# Nanobody design against GrlR

The target is GrlR from Nitrobacteraceae, a negative regulator of the type III secretion system; the sequence used may be a single domain of it. The site is a surface of β-strands with an adjoining loop.

Target sequence: MLQNGLYSIAFNAGLGGSGGAGVVVLCDGVLLGGDSSLLYKGAYSQRDGKFEATVRTSRHANEIPSLFGLDEATLSFAGTIIRGDARGFGASPQVPDIRLEVHLKFRAPI

Starting nanobody: QVQLVESGGGLVQAGGSLRLSCAASGSISDVNIMGWYRQAPGKQRELVAAIGSLGGTNYADSVKGRFTLSRDNAKNTVYLQMNSLKPEDTAVYYCNVYSVGDYWGQGTQVTVSS

Predicted structure:
């Protein structure tokens, strides 16, 4: 079960794509977080050792535009909860050829 | 091994409706994302709608309010109800199941005439 708290996330565009890392806070179905360039805002649910999330990303850093070229994207995730951590898979309409693998690791309670 | 059987495509006038279905069989992980992608001639494939095993949905902005994706987990089948169809919706629609593997249907043609 995913408890309310702070999580680190690691992600990659599966099959050898780009990787990255960030942080999220999960609390009662609300997901908030970010990485060096993007904010994350979304919702998650969990049942029977599974989780799902819908996450909107938006740019927060005034940096050179990323290779994706988008200020906002919406991602869908589905995954498995393993001893309070999670592993999952994601997809986005804005980047239809990219498939994400993600790992969440519990770091601290709220 | 996963096999996908798509049905429900065809020719329809603008403003009409179609319902696509996709039945998945074989060794499917309990945790997966199923959905529909489409590709029009000369364009890149795009995600139309996706649904997880827990029922969470995500829709492309171009179809929100017009398309509804639903899922029957007992049958591993997803349904795309397409209402208020526009000529811009004309494409080959592909069923997809993504989890540990990435599986695609052969595609079904949807043609919306003006």
């Amino acid at each position: 079960m995913l408890q309310n708290g702070l999580y680190s996330i690691a992600f990659n565009a599966g099959l050898g794509g780009s990787g990255g890392a960030g942080v999220v806070v999960l609390c009662d179905g609300v997901l908030l977080g970010g990485d060096s360039s993007l904010l994350y805002k979304g919702a998650y649910s969990q049942r029977d050792g599974k989780f799902e999330a819908t996450v909107r990303t938006s740019r927060h850093a005034n940096e050179i535009p990323s290779l994706f070229g988008l200020d906002e994207a919406t991602l869908s995730f589905a995954g498995t909860i393993i001893r309070g951590d999670a592993r999952g898979f994601g997809a986005s309409p804005q980047v239809p050829d990219i498939r994400l693998e993600v790992h969440l690791k519990f770091r601290a309670p709220i | 091994q996963v096999q996908l059987v798509e049905s429900g495509g065809g020719l329809v006038q603008a403003g009409g409706s179609l319902r696509l279905s996709c039945a998945a069989s074989g060794s499917i992980s309990d945790v997966n994302i199923m959905g529909w992608y489409r590709q029009a001639p000369g364009k890149q494939r795009e995600l139309v709608a996706a649904i997880g095993s827990l029922g969470g949905t995500n829709y492309a902005d171009s179809v929100k309010g017009r398309f509804t994706l639903s899922r029957d987990n007992a049958k591993n089948t997803v349904y795309l109800q397409m209402n208020s169809l526009k000529p811009e919706d004309t494409a080959v629609y592909y069923c997809n199941v993504y989890s540990v593997g990435d599986y695609w249907g052969q595609g079904t043609q949807v043609t919306v005439s003006s």

Structures and binding outcomes here are all computed, and none is measured. Residues are numbered sequentially along each chain, not by an antibody scheme.

At the start, the nanobody's CDR2 lies along the target strand carrying E52, and CDR1 rests against target F77, A78 and G79. CDR3 reaches target F89 and R99, while the framework meets the loop at target P93 and P96. Each step mutates the nanobody and is compared with the incumbent, the best design so far.

## CDR2 and the strand at target E52

Step 1, N58Q, leaves predicted affinity about the same. Glutamine keeps the hydrogen bond to target S76, and its extra length brings it against target T74 and P93. The added contact yields no clear benefit, so N58 stays.

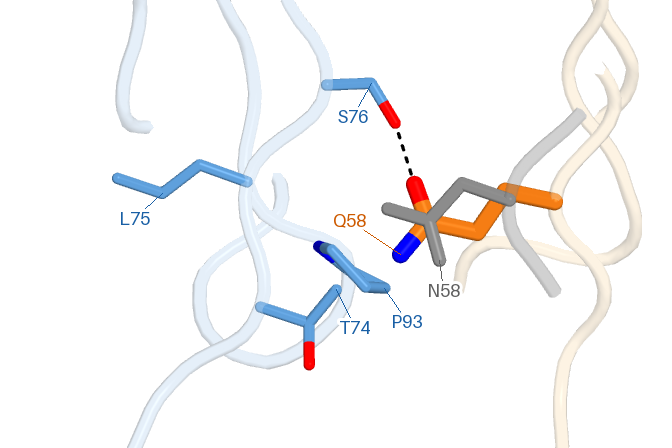
N58Q near target T74, L75, S76 and P93, with the old side chain gray, the new one orange and target residues blue. Only one of the repeated predictions is pictured each time, with dashes for its possible hydrogen bonds; the text goes by what most predictions agree on, which may be fewer bonds.

With G56A in step 2, the design comes out ahead in the prediction and becomes the incumbent. Position 56 keeps its backbone hydrogen bond to target E52, and the contacts change elsewhere. Nanobody V31 and I33 now reach target F89, I33 also meets target S76, and nanobody Y37 loses its hydrogen bond to target R99. Replacing a flexible glycine may steady CDR2 and let CDR1 settle more closely.

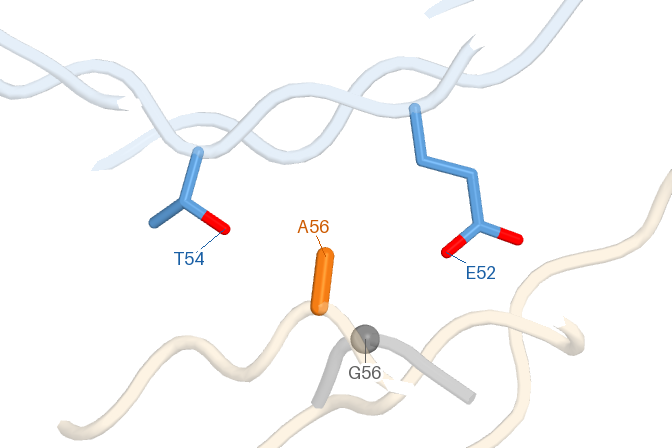
G56A beside target E52 and T54.

Step 3 is G52F, and predicted affinity decreases sharply. The glycine only grazes target E52, and the mutant has no reliable modelled pose. There is probably too little room here for an aromatic ring.

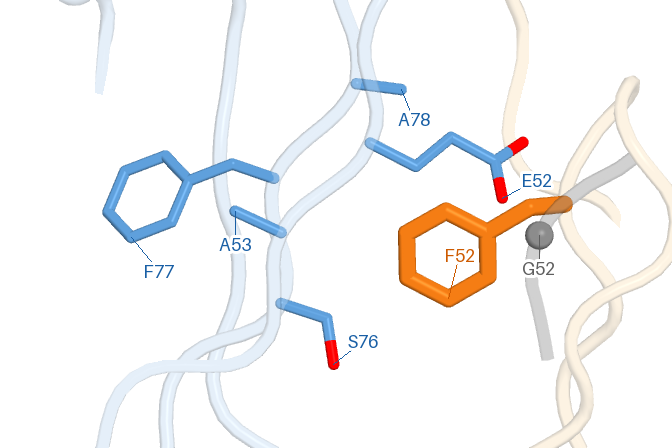
G52F with target E52, A53, S76, F77 and A78.

In step 4, S53A comes out far ahead in the prediction and is carried forward. Serine hydrogen-bonds to target E52 through both its backbone and its side chain; alanine keeps only the backbone bond. Nanobody D30 also gains contact with target K50. The contacts do not readily explain so large a gain, though the hydroxyl may cost more to remove from water than its bond repays.

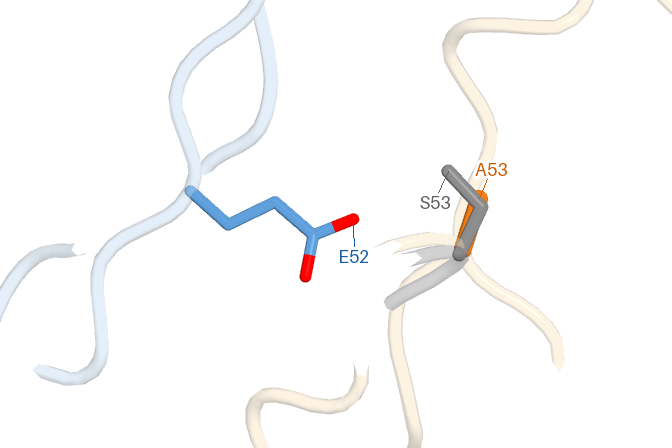
S53A next to target E52.

Predicted affinity decreases with G52A in step 5. The new methyl group rests on target E52, but nanobody L54 loses target F51 and nanobody Y98 loses target G90. Together with the phenylalanine result, this suggests that even a small side chain at 52 disturbs the fit. Glycine stays.

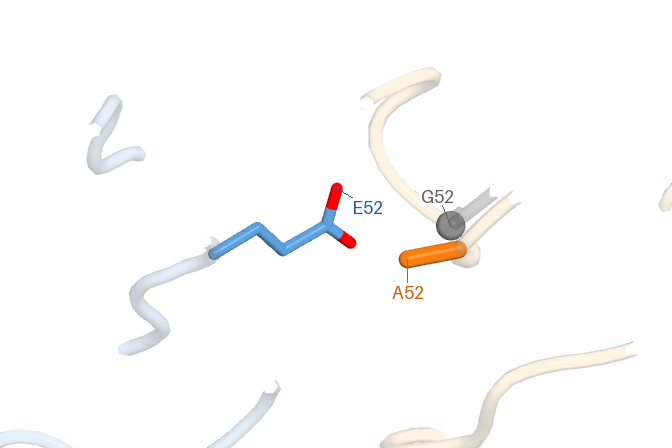
G52A and target E52.

## CDR3 and the loop at target P96

Step 6, D102R, increases predicted affinity and gives a new incumbent. The aspartate forms a salt bridge with target R99 in the starting design, but by this stage it sits near the like charge of target D97. Arginine lies against target P96 and hydrogen-bonds to its backbone, while a backbone bond between nanobody L47 and target P93 is lost. Relief of repulsion and the new bond probably both contribute.

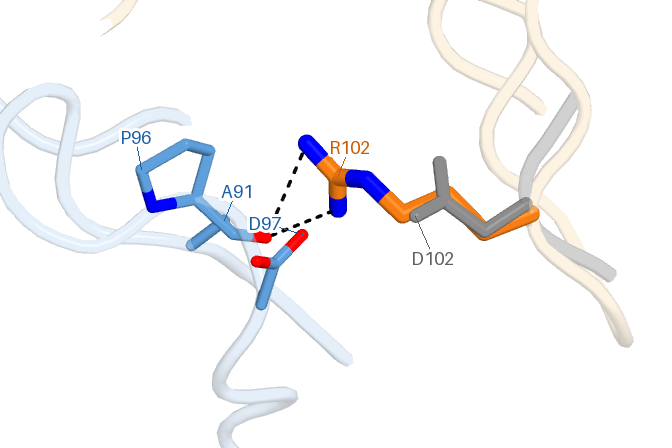
D102R with target A91, P96 and D97.

## Side chains along CDR2

L54R, in step 7, falls far behind in the prediction. Leucine nestles among target Q46, R47, K50, F51 and E52, whereas the arginine mutant cannot be placed with confidence. A positive charge probably sits poorly between target R47 and K50.

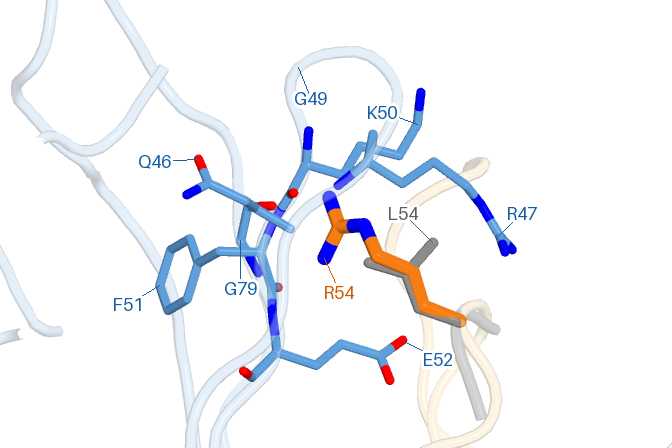
L54R, overlaid on the incumbent's pose, among target Q46, R47, G49, K50, F51, E52 and G79.

Step 8 tries L54N, and predicted affinity drops steeply, again without a dependable pose. Asparagine is neutral and close to leucine in size, so charge and bulk cannot be the whole explanation. Although the surrounding target residues are mostly polar, their carbon stems seem to offer a patch suited to a hydrophobic side chain.

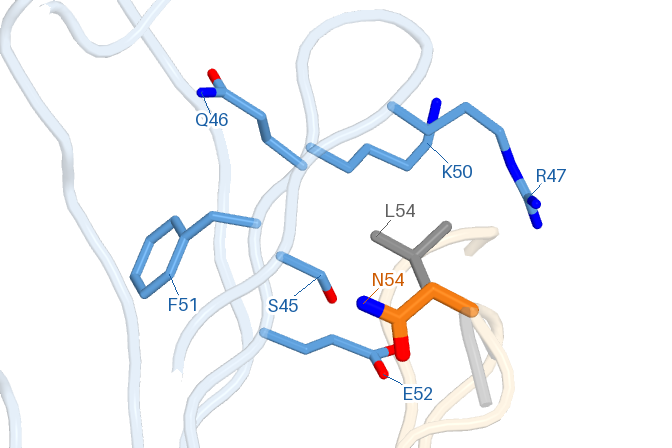
L54N, overlaid on the incumbent's pose, with target S45, Q46, R47, K50, F51 and E52.

In step 9, N58L brings a large decrease in predicted affinity. In this incumbent, asparagine touches target T54 and T74 and hydrogen-bonds to target S76 and the T74 backbone. Leucine spreads further, adding target L75 and P93, but makes neither bond. Since glutamine keeps the S76 bond and is tolerated, hydrogen bonding appears to matter more here than contact area.

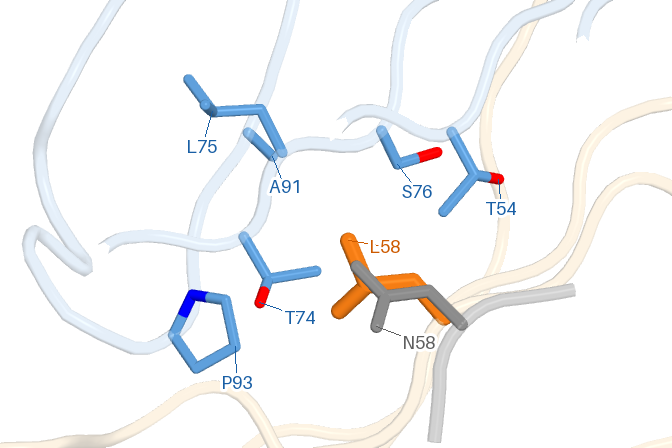
N58L with target T54, T74, L75, S76, A91 and P93.

A56L, step 10, comes out level in the prediction. Alanine by now rests on target E52 as well as bonding to it through the backbone. Leucine keeps both interactions and extends to target A43, Y44, A53 and T54, while nanobody I33 loses target F89. There seems to be room for bulk but no net reward, and alanine is retained.

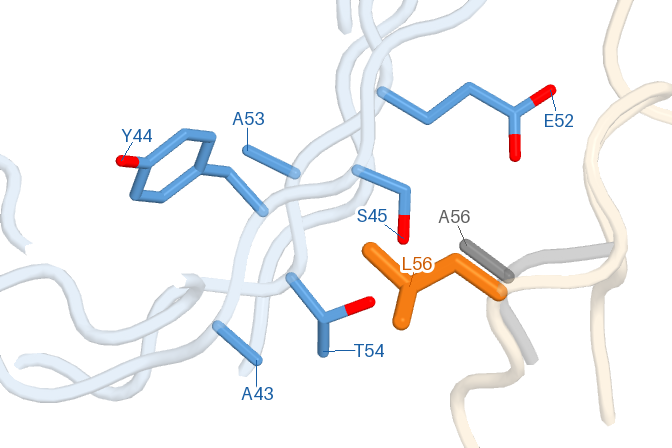
A56L with target A43, Y44, S45, E52, A53 and T54.

Step 11, G55F, makes little difference to predicted affinity. The backbone hydrogen bond to target E52 persists and the ring finds no partner, probably because it points away from the target. The incumbent keeps its glycine.

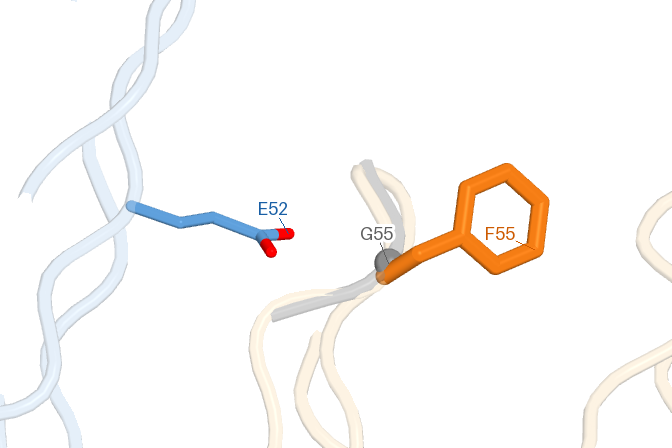
G55F beside target E52.

## CDR3 at target R99

Predicted affinity is essentially unchanged by V100D in step 12. Valine only skims target R99, and aspartate does the same without forming a salt bridge. An opposite charge nearby seems to be of little use unless it is placed to pair, and the mutation is not kept.

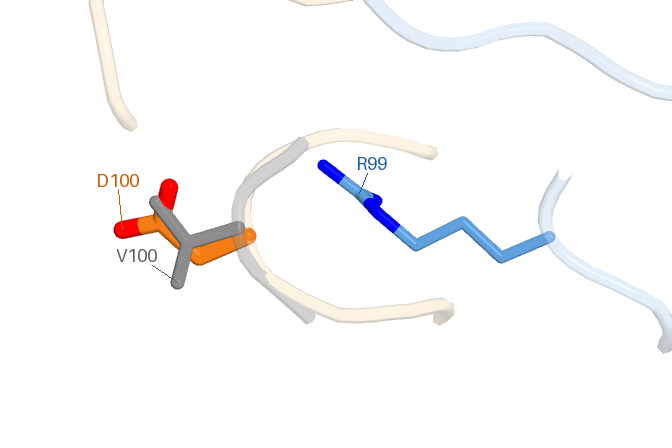
V100D near target R99.

## Around target K50 and A78

In step 13, A53H comes out behind in the prediction. Histidine keeps the backbone bond to target E52 and reaches target K50 and A78. However, nanobody L54 loses target K50, and both the backbone bond from nanobody T57 and the contact from N58 to target T54 disappear. The ring probably nudges CDR2 out of place. Alanine, which also beats serine, remains.

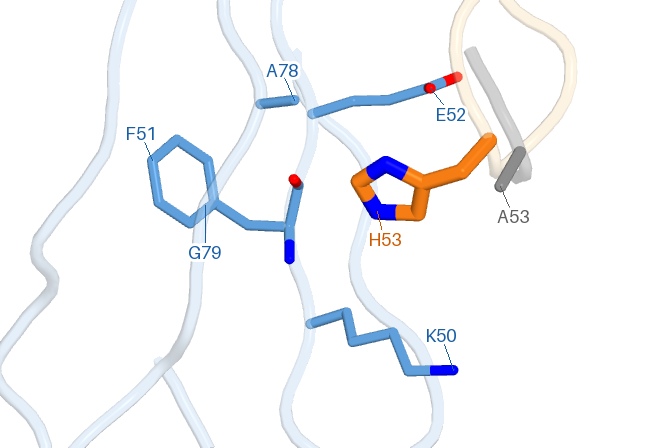
A53H with target K50, F51, E52, A78 and G79.

V31E, step 14, decreases predicted affinity greatly. Valine sits against target K50, A78, G79 and F89, and no trustworthy pose emerges for the glutamate mutant. Despite the neighbouring lysine, this patch is mostly nonpolar, and burying a carboxylate there is likely to be costly.

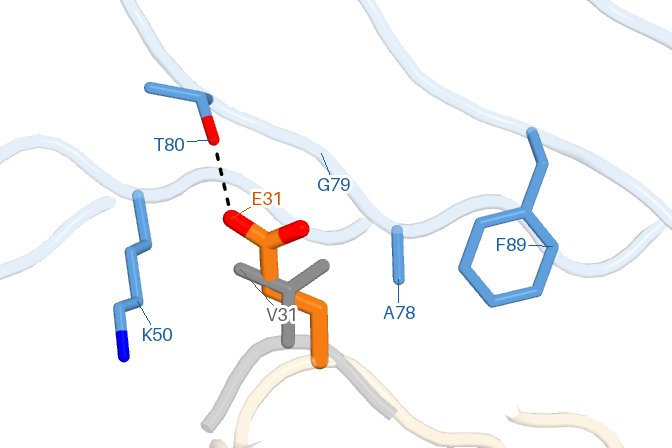
V31E among target K50, A78, G79, T80 and F89.

Step 15 is L54M, which runs about even with the incumbent in the prediction. Methionine preserves all of leucine's contacts, including the backbone bond to target E52, and adds target S45. This supports a preference for a hydrophobic side chain at 54, but leucine is not displaced.

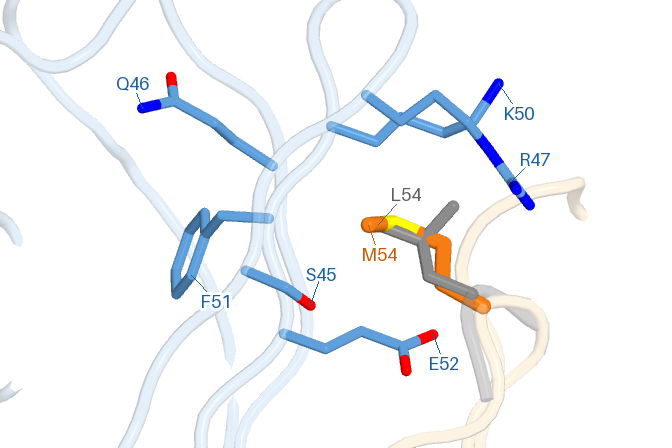
L54M with target S45, Q46, R47, K50, F51 and E52.

## The two flanks: target P96 and R47

With R102W in step 16, the design lands far behind in the prediction. Arginine lies on target P96 and bonds to its backbone, while the tryptophan mutant has no convincing pose to compare. Aromatic rings often stack on proline, but a rigid, uncharged ring may be unable to reproduce arginine's reach and bonding here.

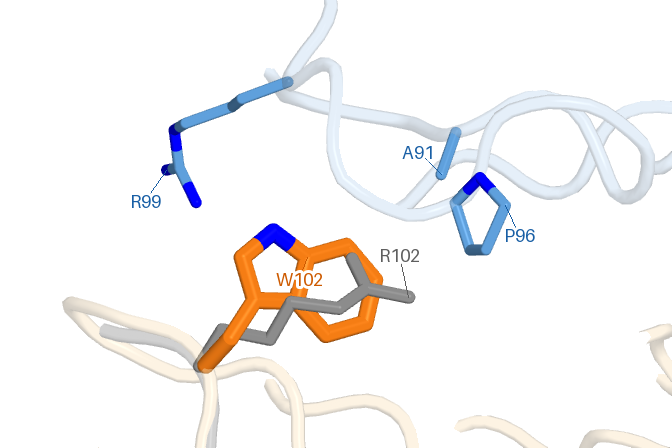
R102W, overlaid on the incumbent's pose, with target A91, P96 and R99.

Step 17, L54V, decreases predicted affinity. Valine still touches target R47, K50 and E52 and keeps the backbone bond, but falls short of target Q46 and F51. Nanobody D30 also loses target K50. Hydrophobicity alone seems insufficient: the side chain apparently needs the length of leucine or methionine too.

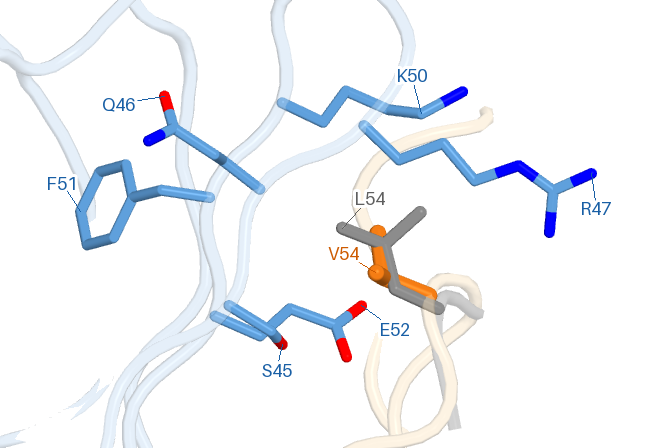
L54V with target S45, Q46, R47, K50, F51 and E52.

## What the target wants

The best design is S53A/G56A/D102R. It comes out far ahead of the starting nanobody in the prediction, and its interface is modelled with confidence.

Final nanobody: QVQLVESGGGLVQAGGSLRLSCAASGSISDVNIMGWYRQAPGKQRELVAAIGALGATNYADSVKGRFTLSRDNAKNTVYLQMNSLKPEDTAVYYCNVYSVGRYWGQGTQVTVSS

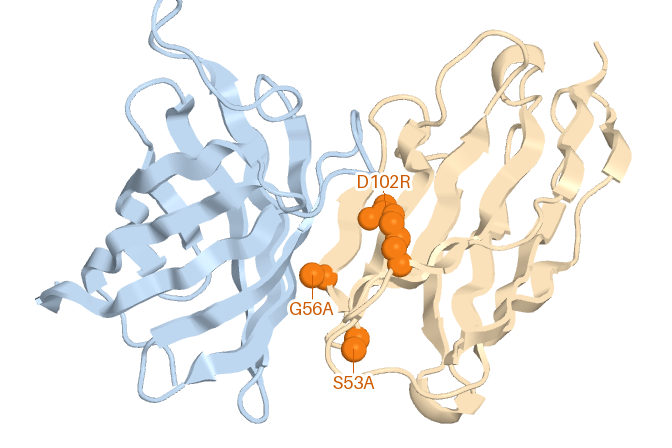
The whole final complex, with the target pale blue, the nanobody pale orange and the side chains that differ from the start as orange spheres.

The predictions favor a CDR2 that lies close along the target strand, with nanobody residues 53 to 56 bonding through their backbone to target E52, and T57 to target T54. Glycine is preferred at 52 and alanine at 53, where it gives the largest predicted gain. Position 56 does better with alanine than glycine and also accepts leucine. Position 54 calls for a hydrophobic side chain with reach, leucine or methionine, and position 58 for an amide that can bond to target S76.

Outside CDR2, the predictions favor valine over glutamate at nanobody position 31, against target A78, G79 and F89, and arginine at 102, against target P96. Nanobody I33 and Y98 flank target F89, and Y37 and L47 meet the loop prolines, but these positions are untested. Positions 55 and 100 appear indifferent to the single substitution tried at each.

The changes the predictions disfavor are added bulk at 52 or 53, serine at 53, a polar, charged or short side chain at 54, and loss of hydrogen bonding at 58. Acidic residues at 31 and 102, and tryptophan at 102, are also best avoided. Extra contacts alone bring no predicted gain at this site, and close backbone pairing with well-matched side chains appears to count for more.